The target is ZapA, a bacterial cell division protein, here from a member of the FCB group; the sequence shown may be one domain of it. Its binding site runs mostly along a helical surface, where hydrophobic side chains lie among polar and charged ones.

Target sequence: MSESPVVRVQIFGAEYQIASHTDAEHTREVARYIDRKMREVANNLSLRSVSKIAVLTAVNLADELFKAQNAGQKMKQMANEKAKKLAQSVDQPVGD

Starting design, a 66-residue helical minibinder: MSIEEAMEIHKQGVDIITRYVLEGVDVHDAAAEVKRLLRRVPPEFRPLRRILQLFIDLLEAEARAS

This is the structural model for those sequences.
Amino acid sequence: MSESPVVRVQIFGAEYQIASHTDAEHTREVARYIDRKMREVANNLSLRSVSKIAVLTAVNLADELFKAQNAGQKMKQMANEKAKKLAQSVDQPVGD
Amino acid sequence: MSIEEAMEIHKQGVDIITRYVLEGVDVHDAAAEVKRLLRRVPPEFRPLRRILQLFIDLLEAEARAS
Repeated sequence: MSESPVVRVQIFGAEYQIASHTDAEHTREVARYIDRKMREVANNLSLRSVSKIAVLTAVNLADELFKAQNAGQKMKQMANEKAKKLAQSVDQPVGD
Repeated sequence: MSIEEAMEIHKQGVDIITRYVLEGVDVHDAAAEVKRLLRRVPPEFRPLRRILQLFIDLLEAEARAS
């Protein structure tokens, strides 16, 4: 078929056509995830403004992403510093 | 900038937008507060700068939609 992959998804009651050049199933999965997050925000906070629901949902997702990125980096940093301490103990066993 | 400092600045940005959404803080004041946070982040600390810029862009789009 000569069609570009266009994925139709529903997010918070509205339909979107999203161009996907790689993986339509991934795009649908992302849309379902966003829809669930928007519904959680709307219901938990009793918000009715779609634009404010979308803003807060985007902020919450960015927060989760940032925390996940930093947690992995912090663990890597801690492991590197522990390895550096062990290497320094071996390299300078006396006097310093 | 430490990771802990970056996480604190990020948390403050989230809090600013949350107050705008829930408490009706003036959208222009909220955007100005996030811009002040952005100025505290070194240019090379790109992930946090991108997130704070996203927050600013969202707030400014809200101001135009009024």

All structures and binding effects described here are computed, and none is measured. Each step changes the binder and is compared with the incumbent, the best design so far.

## Step 1: p.Met7Glu

Should p.Met7Glu, in helix 1, be considered a downgrade from the starting design?

Result: No, it is a predicted upgrade and becomes the incumbent. Met7 rests against the target's Phe66 and Asn70. Glu7 still touches Phe66, but hydrogen-bonds to Asn70 and forms a salt bridge with target Lys74. An acid probably suits these polar neighbours better. Binder Ile17 also gains contact with target Val55.

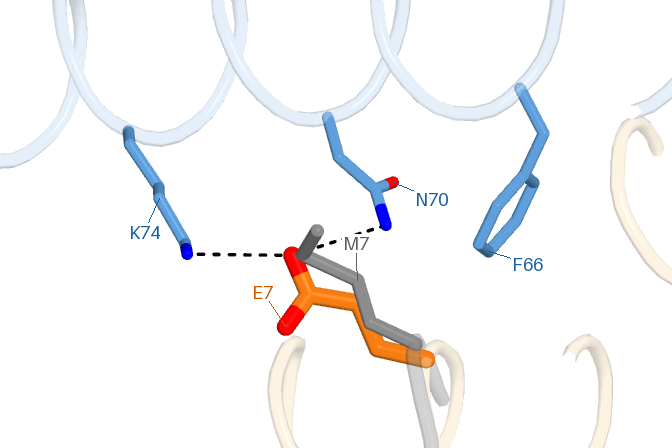
The p.Met7Glu change, with the old side chain gray, the new one orange, and target Phe66, Asn70 and Lys74 blue. In every panel, a dashed line is a polar contact in that particular model; some don't hold up in repeat predictions, and the text doesn't count them.

## Step 2: p.His10Phe

What does p.His10Phe, in helix 1, do to the predicted strength of the complex?

Result: It weakens it, so the incumbent stays. His10 hydrogen-bonds to target Asp63 and lies against target Phe66. The variant cannot be placed reliably, leaving its contacts unknown. A rigid, nonpolar ring may fit poorly beside the acid.

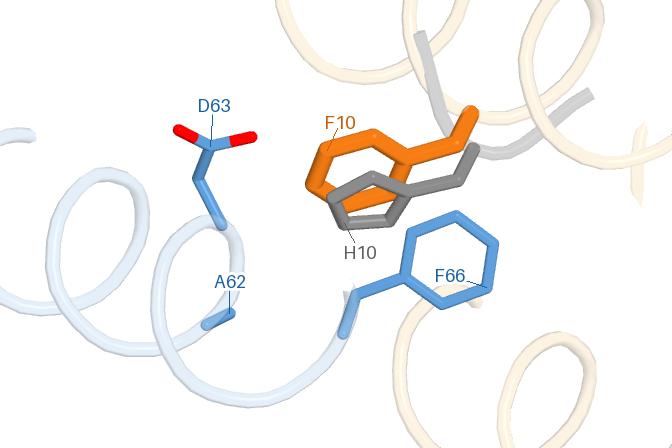
The p.His10Phe change beside target Ala62, Asp63 and Phe66.

## Step 3: p.Glu7Ala

Would the p.Glu7Ala variant bind better or worse than the incumbent?

Result: Worse, by prediction, and Glu7 is kept. No dependable bound structure emerges. Alanine is short and uncharged, so losing the links to target Asn70 and Lys74 is a plausible cause.

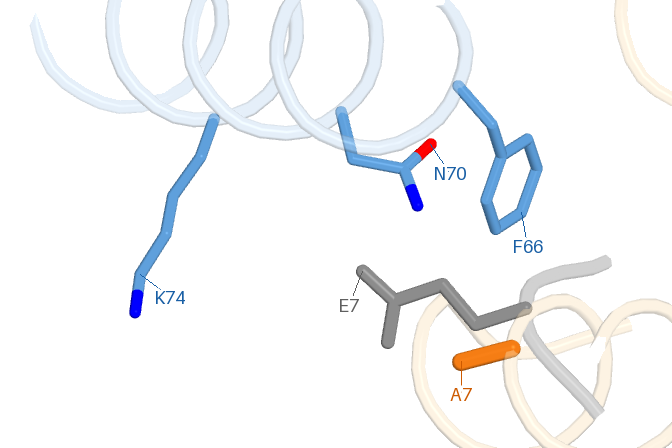
The p.Glu7Ala change beside target Phe66, Asn70 and Lys74.

## Step 4: p.Pro47Leu

Is p.Pro47Leu, in helix 3, expected to improve, impair or maintain binding?

Result: It is expected to improve binding greatly, and is carried forward. Pro47 contacts target Gln69, while leucine also reaches target Leu65 and Phe66. Covering this hydrophobic patch probably explains the gain, and replacing proline may also steady the helix. Elsewhere, binder Thr18 meets target Leu56.

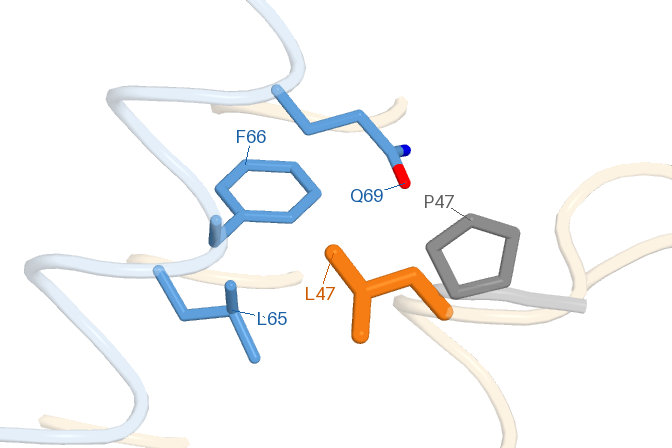
The p.Pro47Leu change beside target Leu65, Phe66 and Gln69.

## Step 5: p.Ile17Trp and p.Tyr20Glu

Are p.Ile17Trp and p.Tyr20Glu, together in helix 1, a downgrade?

Result: Yes, a large predicted downgrade, and neither is kept. In the incumbent, Ile17 sits on target Val55 and Val59, and Tyr20 on target Lys52. The variant's placement is uncertain. Tryptophan may crowd the valines, or the tyrosine ring may be missed, but the effects cannot be separated.

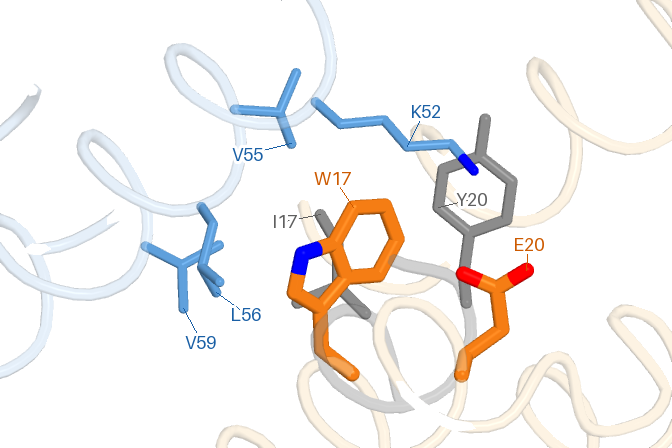
The p.Ile17Trp and p.Tyr20Glu changes beside target Lys52, Val55, Leu56 and Val59.

## Step 6: p.Thr18Met and p.Glu62Tyr

What do p.Thr18Met in helix 1 and p.Glu62Tyr in helix 3 do to the complex?

Result: They are predicted to weaken it greatly, and both are dropped. Thr18 touches target Leu56, while Glu62 hydrogen-bonds to target Ser51 and leans on target Val55. Both replacements add bulk, but no trustworthy structure shows where it goes, and neither can be blamed alone.

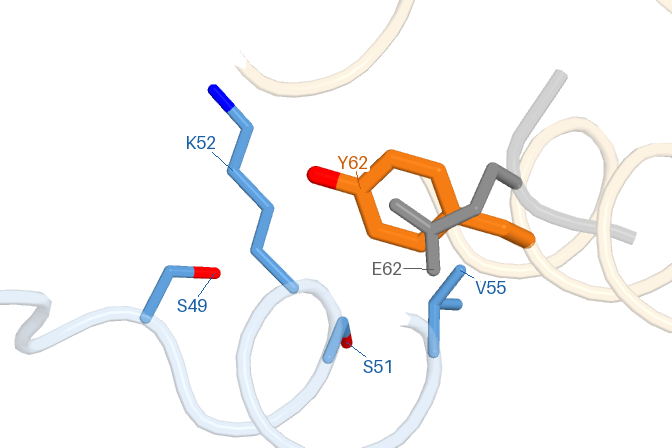
The p.Glu62Tyr change beside target Ser49, Ser51, Lys52 and Val55.

## Step 7: p.Glu62Arg

Would the p.Glu62Arg variant bind better or worse?

Result: It is computed to bind worse, so Glu62 stays. Arginine preserves the hydrogen bond to target Ser51 and the contact with Val55. However, binder Tyr20 and Val21 lose touch with the target's Lys52 and Leu47, respectively. A positive charge near Lys52 may unsettle this end of the interface.

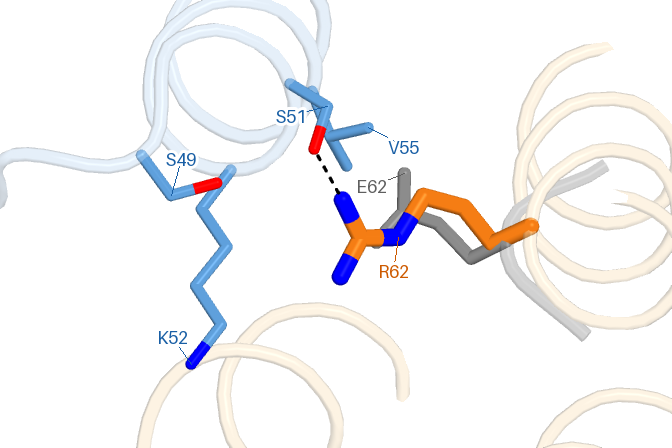
The p.Glu62Arg change beside target Ser49, Ser51, Lys52 and Val55.

## Step 8: p.Leu58Phe

Does p.Leu58Phe, in helix 3, improve, impair or maintain binding?

Result: It severely impairs predicted binding and is discarded. Either side chain touches target Val55, but with phenylalanine, binder Ile17 leaves that valine, Tyr20 leaves target Lys52, and Glu62 loses its hydrogen bond to target Ser51. The larger ring may wedge the surfaces apart.

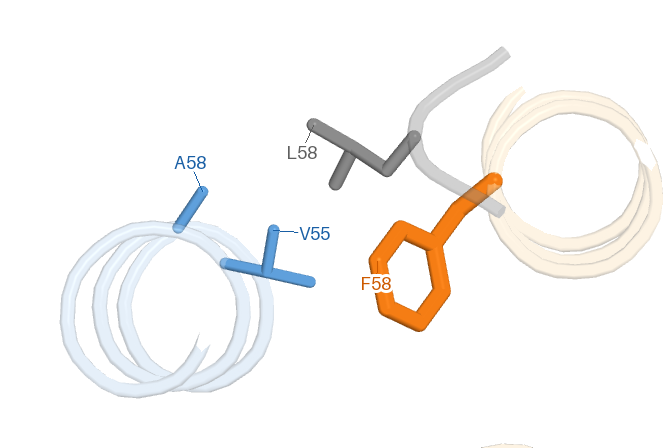
The p.Leu58Phe change beside target Val55 and Ala58.

## Step 9: p.His10Phe

With leucine now at binder position 47, is p.His10Phe a downgrade?

Result: Yes, a large one by prediction, and His10 remains. Phe10 lies against target Asp63 and Phe66 without the hydrogen bond, and binder Thr18 parts from target Leu56. The ring may be too unyielding to sit beside an acid to which it offers no polar partner.

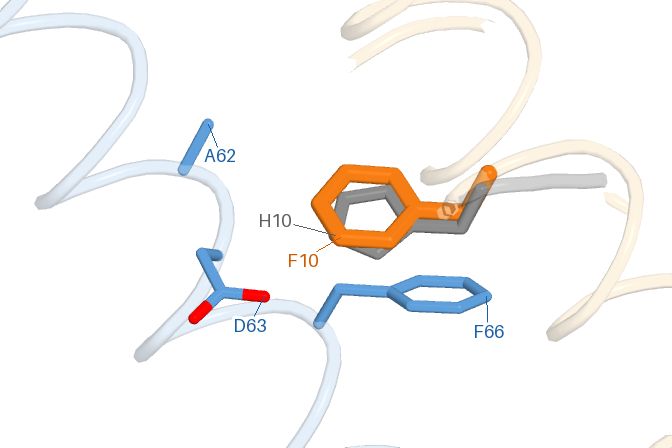
The p.His10Phe change with target Ala62, Asp63 and Phe66.

## Step 10: p.Ile17Tyr

What does p.Ile17Tyr do to the strength of the complex?

Result: It sharply weakens the modelled complex and is not kept. Ile17 fits against target Val55 and Val59, whereas the variant has no reliable placement. Together with step 5, this suggests that large aromatic side chains suit that surface poorly.

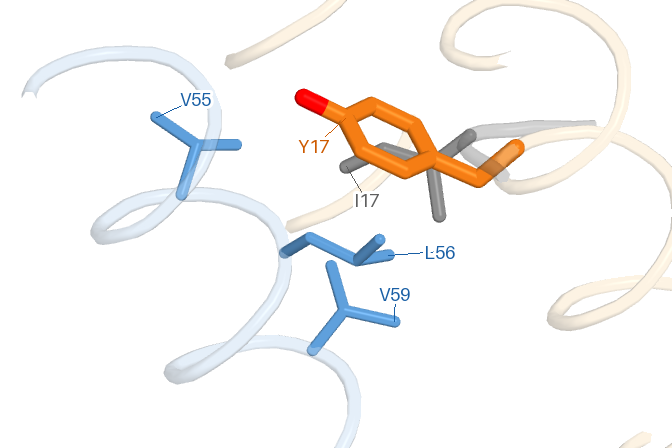
The p.Ile17Tyr change beside target Val55, Leu56 and Val59.

## Step 11: p.His10Met and p.Leu54Tyr

Would combining p.His10Met with p.Leu54Tyr, in helix 3, give better or worse binding?

Result: Far worse binding is predicted, and the incumbent stands. Met10 touches target Ala62, Asp63 and Phe66 but lacks histidine's hydrogen bond. Leu54 only grazes target Ala62, while Tyr54 settles against target Ala58. Binder Val14 gains contact with Asp63, but binder Ile17, Thr18 and Tyr20 lose target Val55, Leu56 and Lys52, respectively. This step alone cannot assign the loss to either change.

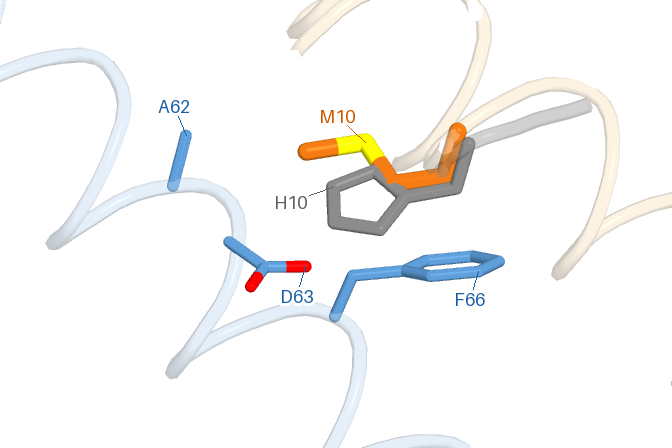
The p.His10Met change beside target Ala62, Asp63 and Phe66.

## Step 12: p.Leu47Ser

Is p.Leu47Ser expected to improve, impair or maintain binding?

Result: It is expected to impair binding greatly, so leucine stays. Serine hydrogen-bonds to target Gln69 but gives up target Leu65 and Phe66. The new polar link apparently cannot repay the lost hydrophobic cover.

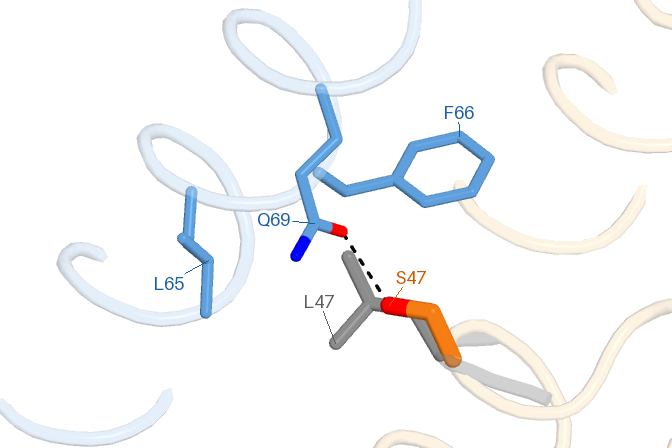
The p.Leu47Ser change beside target Leu65, Phe66 and Gln69.

## Step 13: p.Ala6Thr and p.His10Ile

Should the helix 1 pair p.Ala6Thr and p.His10Ile count as a downgrade?

Result: Yes, a large computed downgrade, and both are dropped. Thr6 contacts target Phe66, which Ala6 merely brushes. Ile10 keeps Phe66 but loses target Asp63 altogether. Binder Ile17, Thr18 and Leu22 also lose target Val55, Leu56 and Leu47, respectively. Both new side chains branch near the backbone and may strain the helix, though their separate roles are unknown.

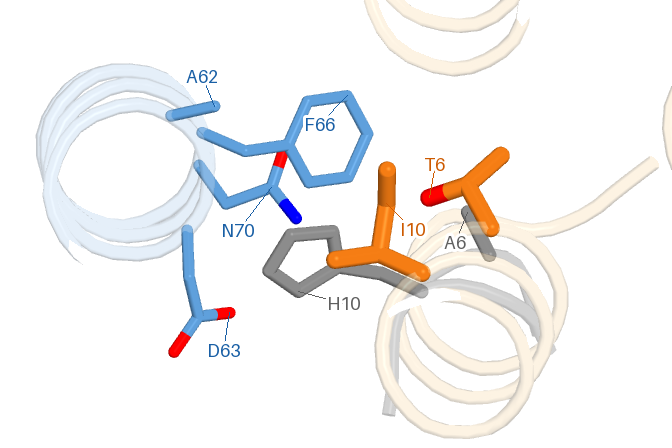
The p.Ala6Thr and p.His10Ile changes beside target Ala62, Asp63, Phe66 and Asn70.

## Step 14: p.His28Glu

What does p.His28Glu, in helix 2, do to the predicted strength of the complex?

Result: Nothing notable, and the incumbent stays. Neither side chain makes lasting contact with the target, which probably explains the indifference. Binder Val21 picks up target Val55 without evident benefit.

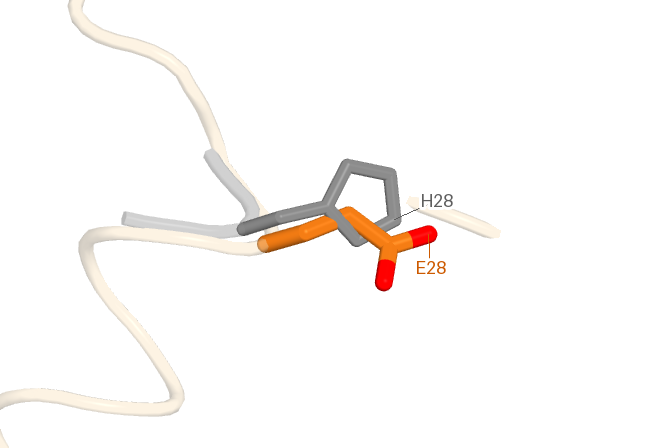
The p.His28Glu change, with no target residue near enough to draw.

## Step 15: p.His10Met

Would p.His10Met alone give better or worse binding?

Result: Neither; predicted binding is about the same, and His10 is retained. Methionine contacts target Asp63 and Phe66 without hydrogen bonding. Binder Val14 gains Asp63, while Ile17 and Thr18 lose target Val55 and Leu56. The hydrogen bond thus seems dispensable when a flexible side chain fills the space. This also points to Tyr54, alone or in combination with Met10, as the problem in step 11.

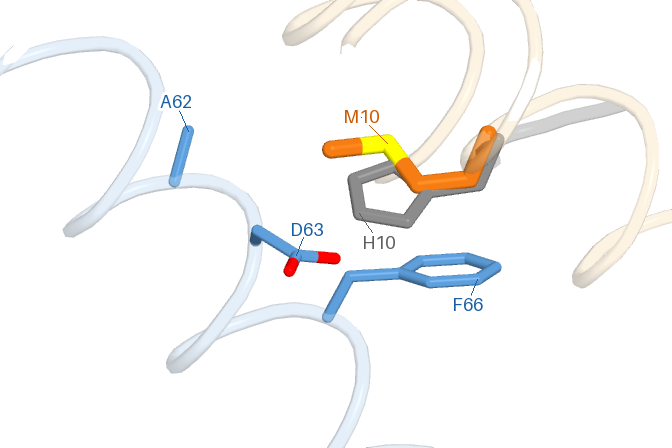
The p.His10Met change with target Ala62, Asp63 and Phe66.

## Step 16: p.Ile17Met and p.Phe45Trp

Do p.Ile17Met and the loop change p.Phe45Trp together improve, impair or maintain binding?

Result: They improve predicted binding, and both are carried forward. Met17 keeps target Val59 but leaves Val55, which binder Val21 now touches. Trp45 skims target Asn70, whereas Phe45 has no lasting target contact. Binder Val14 gains target Asp63, and Thr18 loses target Leu56. These shifts do not clearly explain the gain, and neither change can be credited alone.

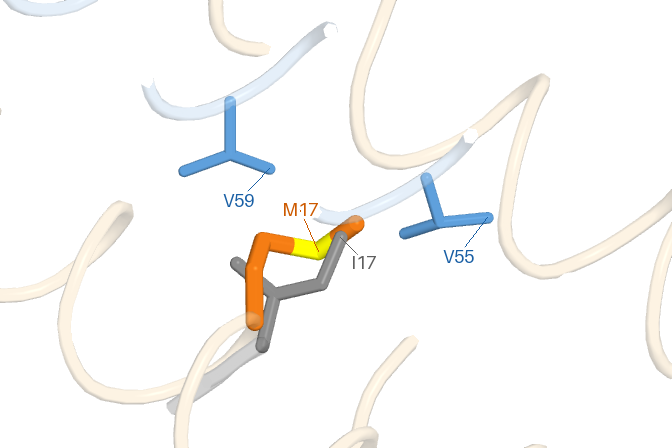
The p.Ile17Met change beside target Val55 and Val59.

## Step 17: p.His10Phe and p.Phe55Asp

Is p.His10Phe combined with p.Phe55Asp, in helix 3, a downgrade?

Result: Yes, a large predicted downgrade, and neither is kept. In the incumbent, His10 hydrogen-bonds to target Asp63, and Phe55 covers target Val59 and Ala62. The variant's bound arrangement is uncertain. A charge on that nonpolar patch is probably costly, but Phe10 already fares poorly alone, so aspartate's share is unknown.

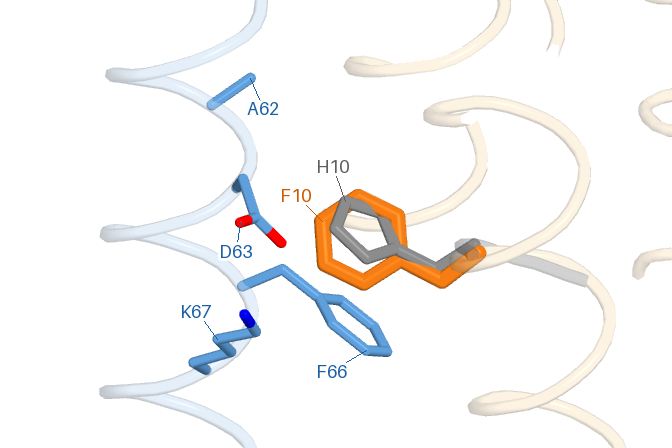
The p.His10Phe change, with the variant overlaid on the incumbent's pose, beside target Ala62, Asp63, Phe66 and Lys67.

## What the target wants

The best design comes from step 16. It carries p.Met7Glu, p.Ile17Met, p.Phe45Trp and p.Pro47Leu, and is predicted to bind far better than the start.

Final sequence: MSIEEAEEIHKQGVDIMTRYVLEGVDVHDAAAEVKRLLRRVPPEWRLLRRILQLFIDLLEAEARAS

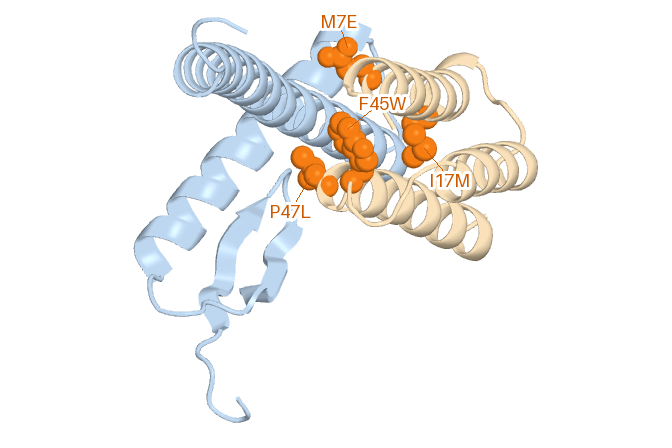
The final complex, with the target pale blue, the binder pale orange, and side chains that differ from the start as orange spheres.

The predictions favor a hydrophobic face built from helices 1 and 3. Binder Leu47, Leu48 and Ile51 gather around target Phe66, with leucine at 47 far ahead of proline or serine. Binder Val14, Met17 and Phe55 cover target Val59, while Val21 and Leu58 meet target Val55 and Tyr20 rests on target Lys52.

They also favor matched polar partners at the ends: binder Glu7 for target Asn70 and Lys74, and binder Glu62 for target Ser51. Binder position 10, facing target Asp63 and Phe66, takes histidine or methionine, and position 17 does best with a nonaromatic hydrophobic side chain.

On the same evidence, a binder should avoid phenylalanine at 10 or 58, tyrosine at 17 and probably 54, alanine at 7, and arginine at 62.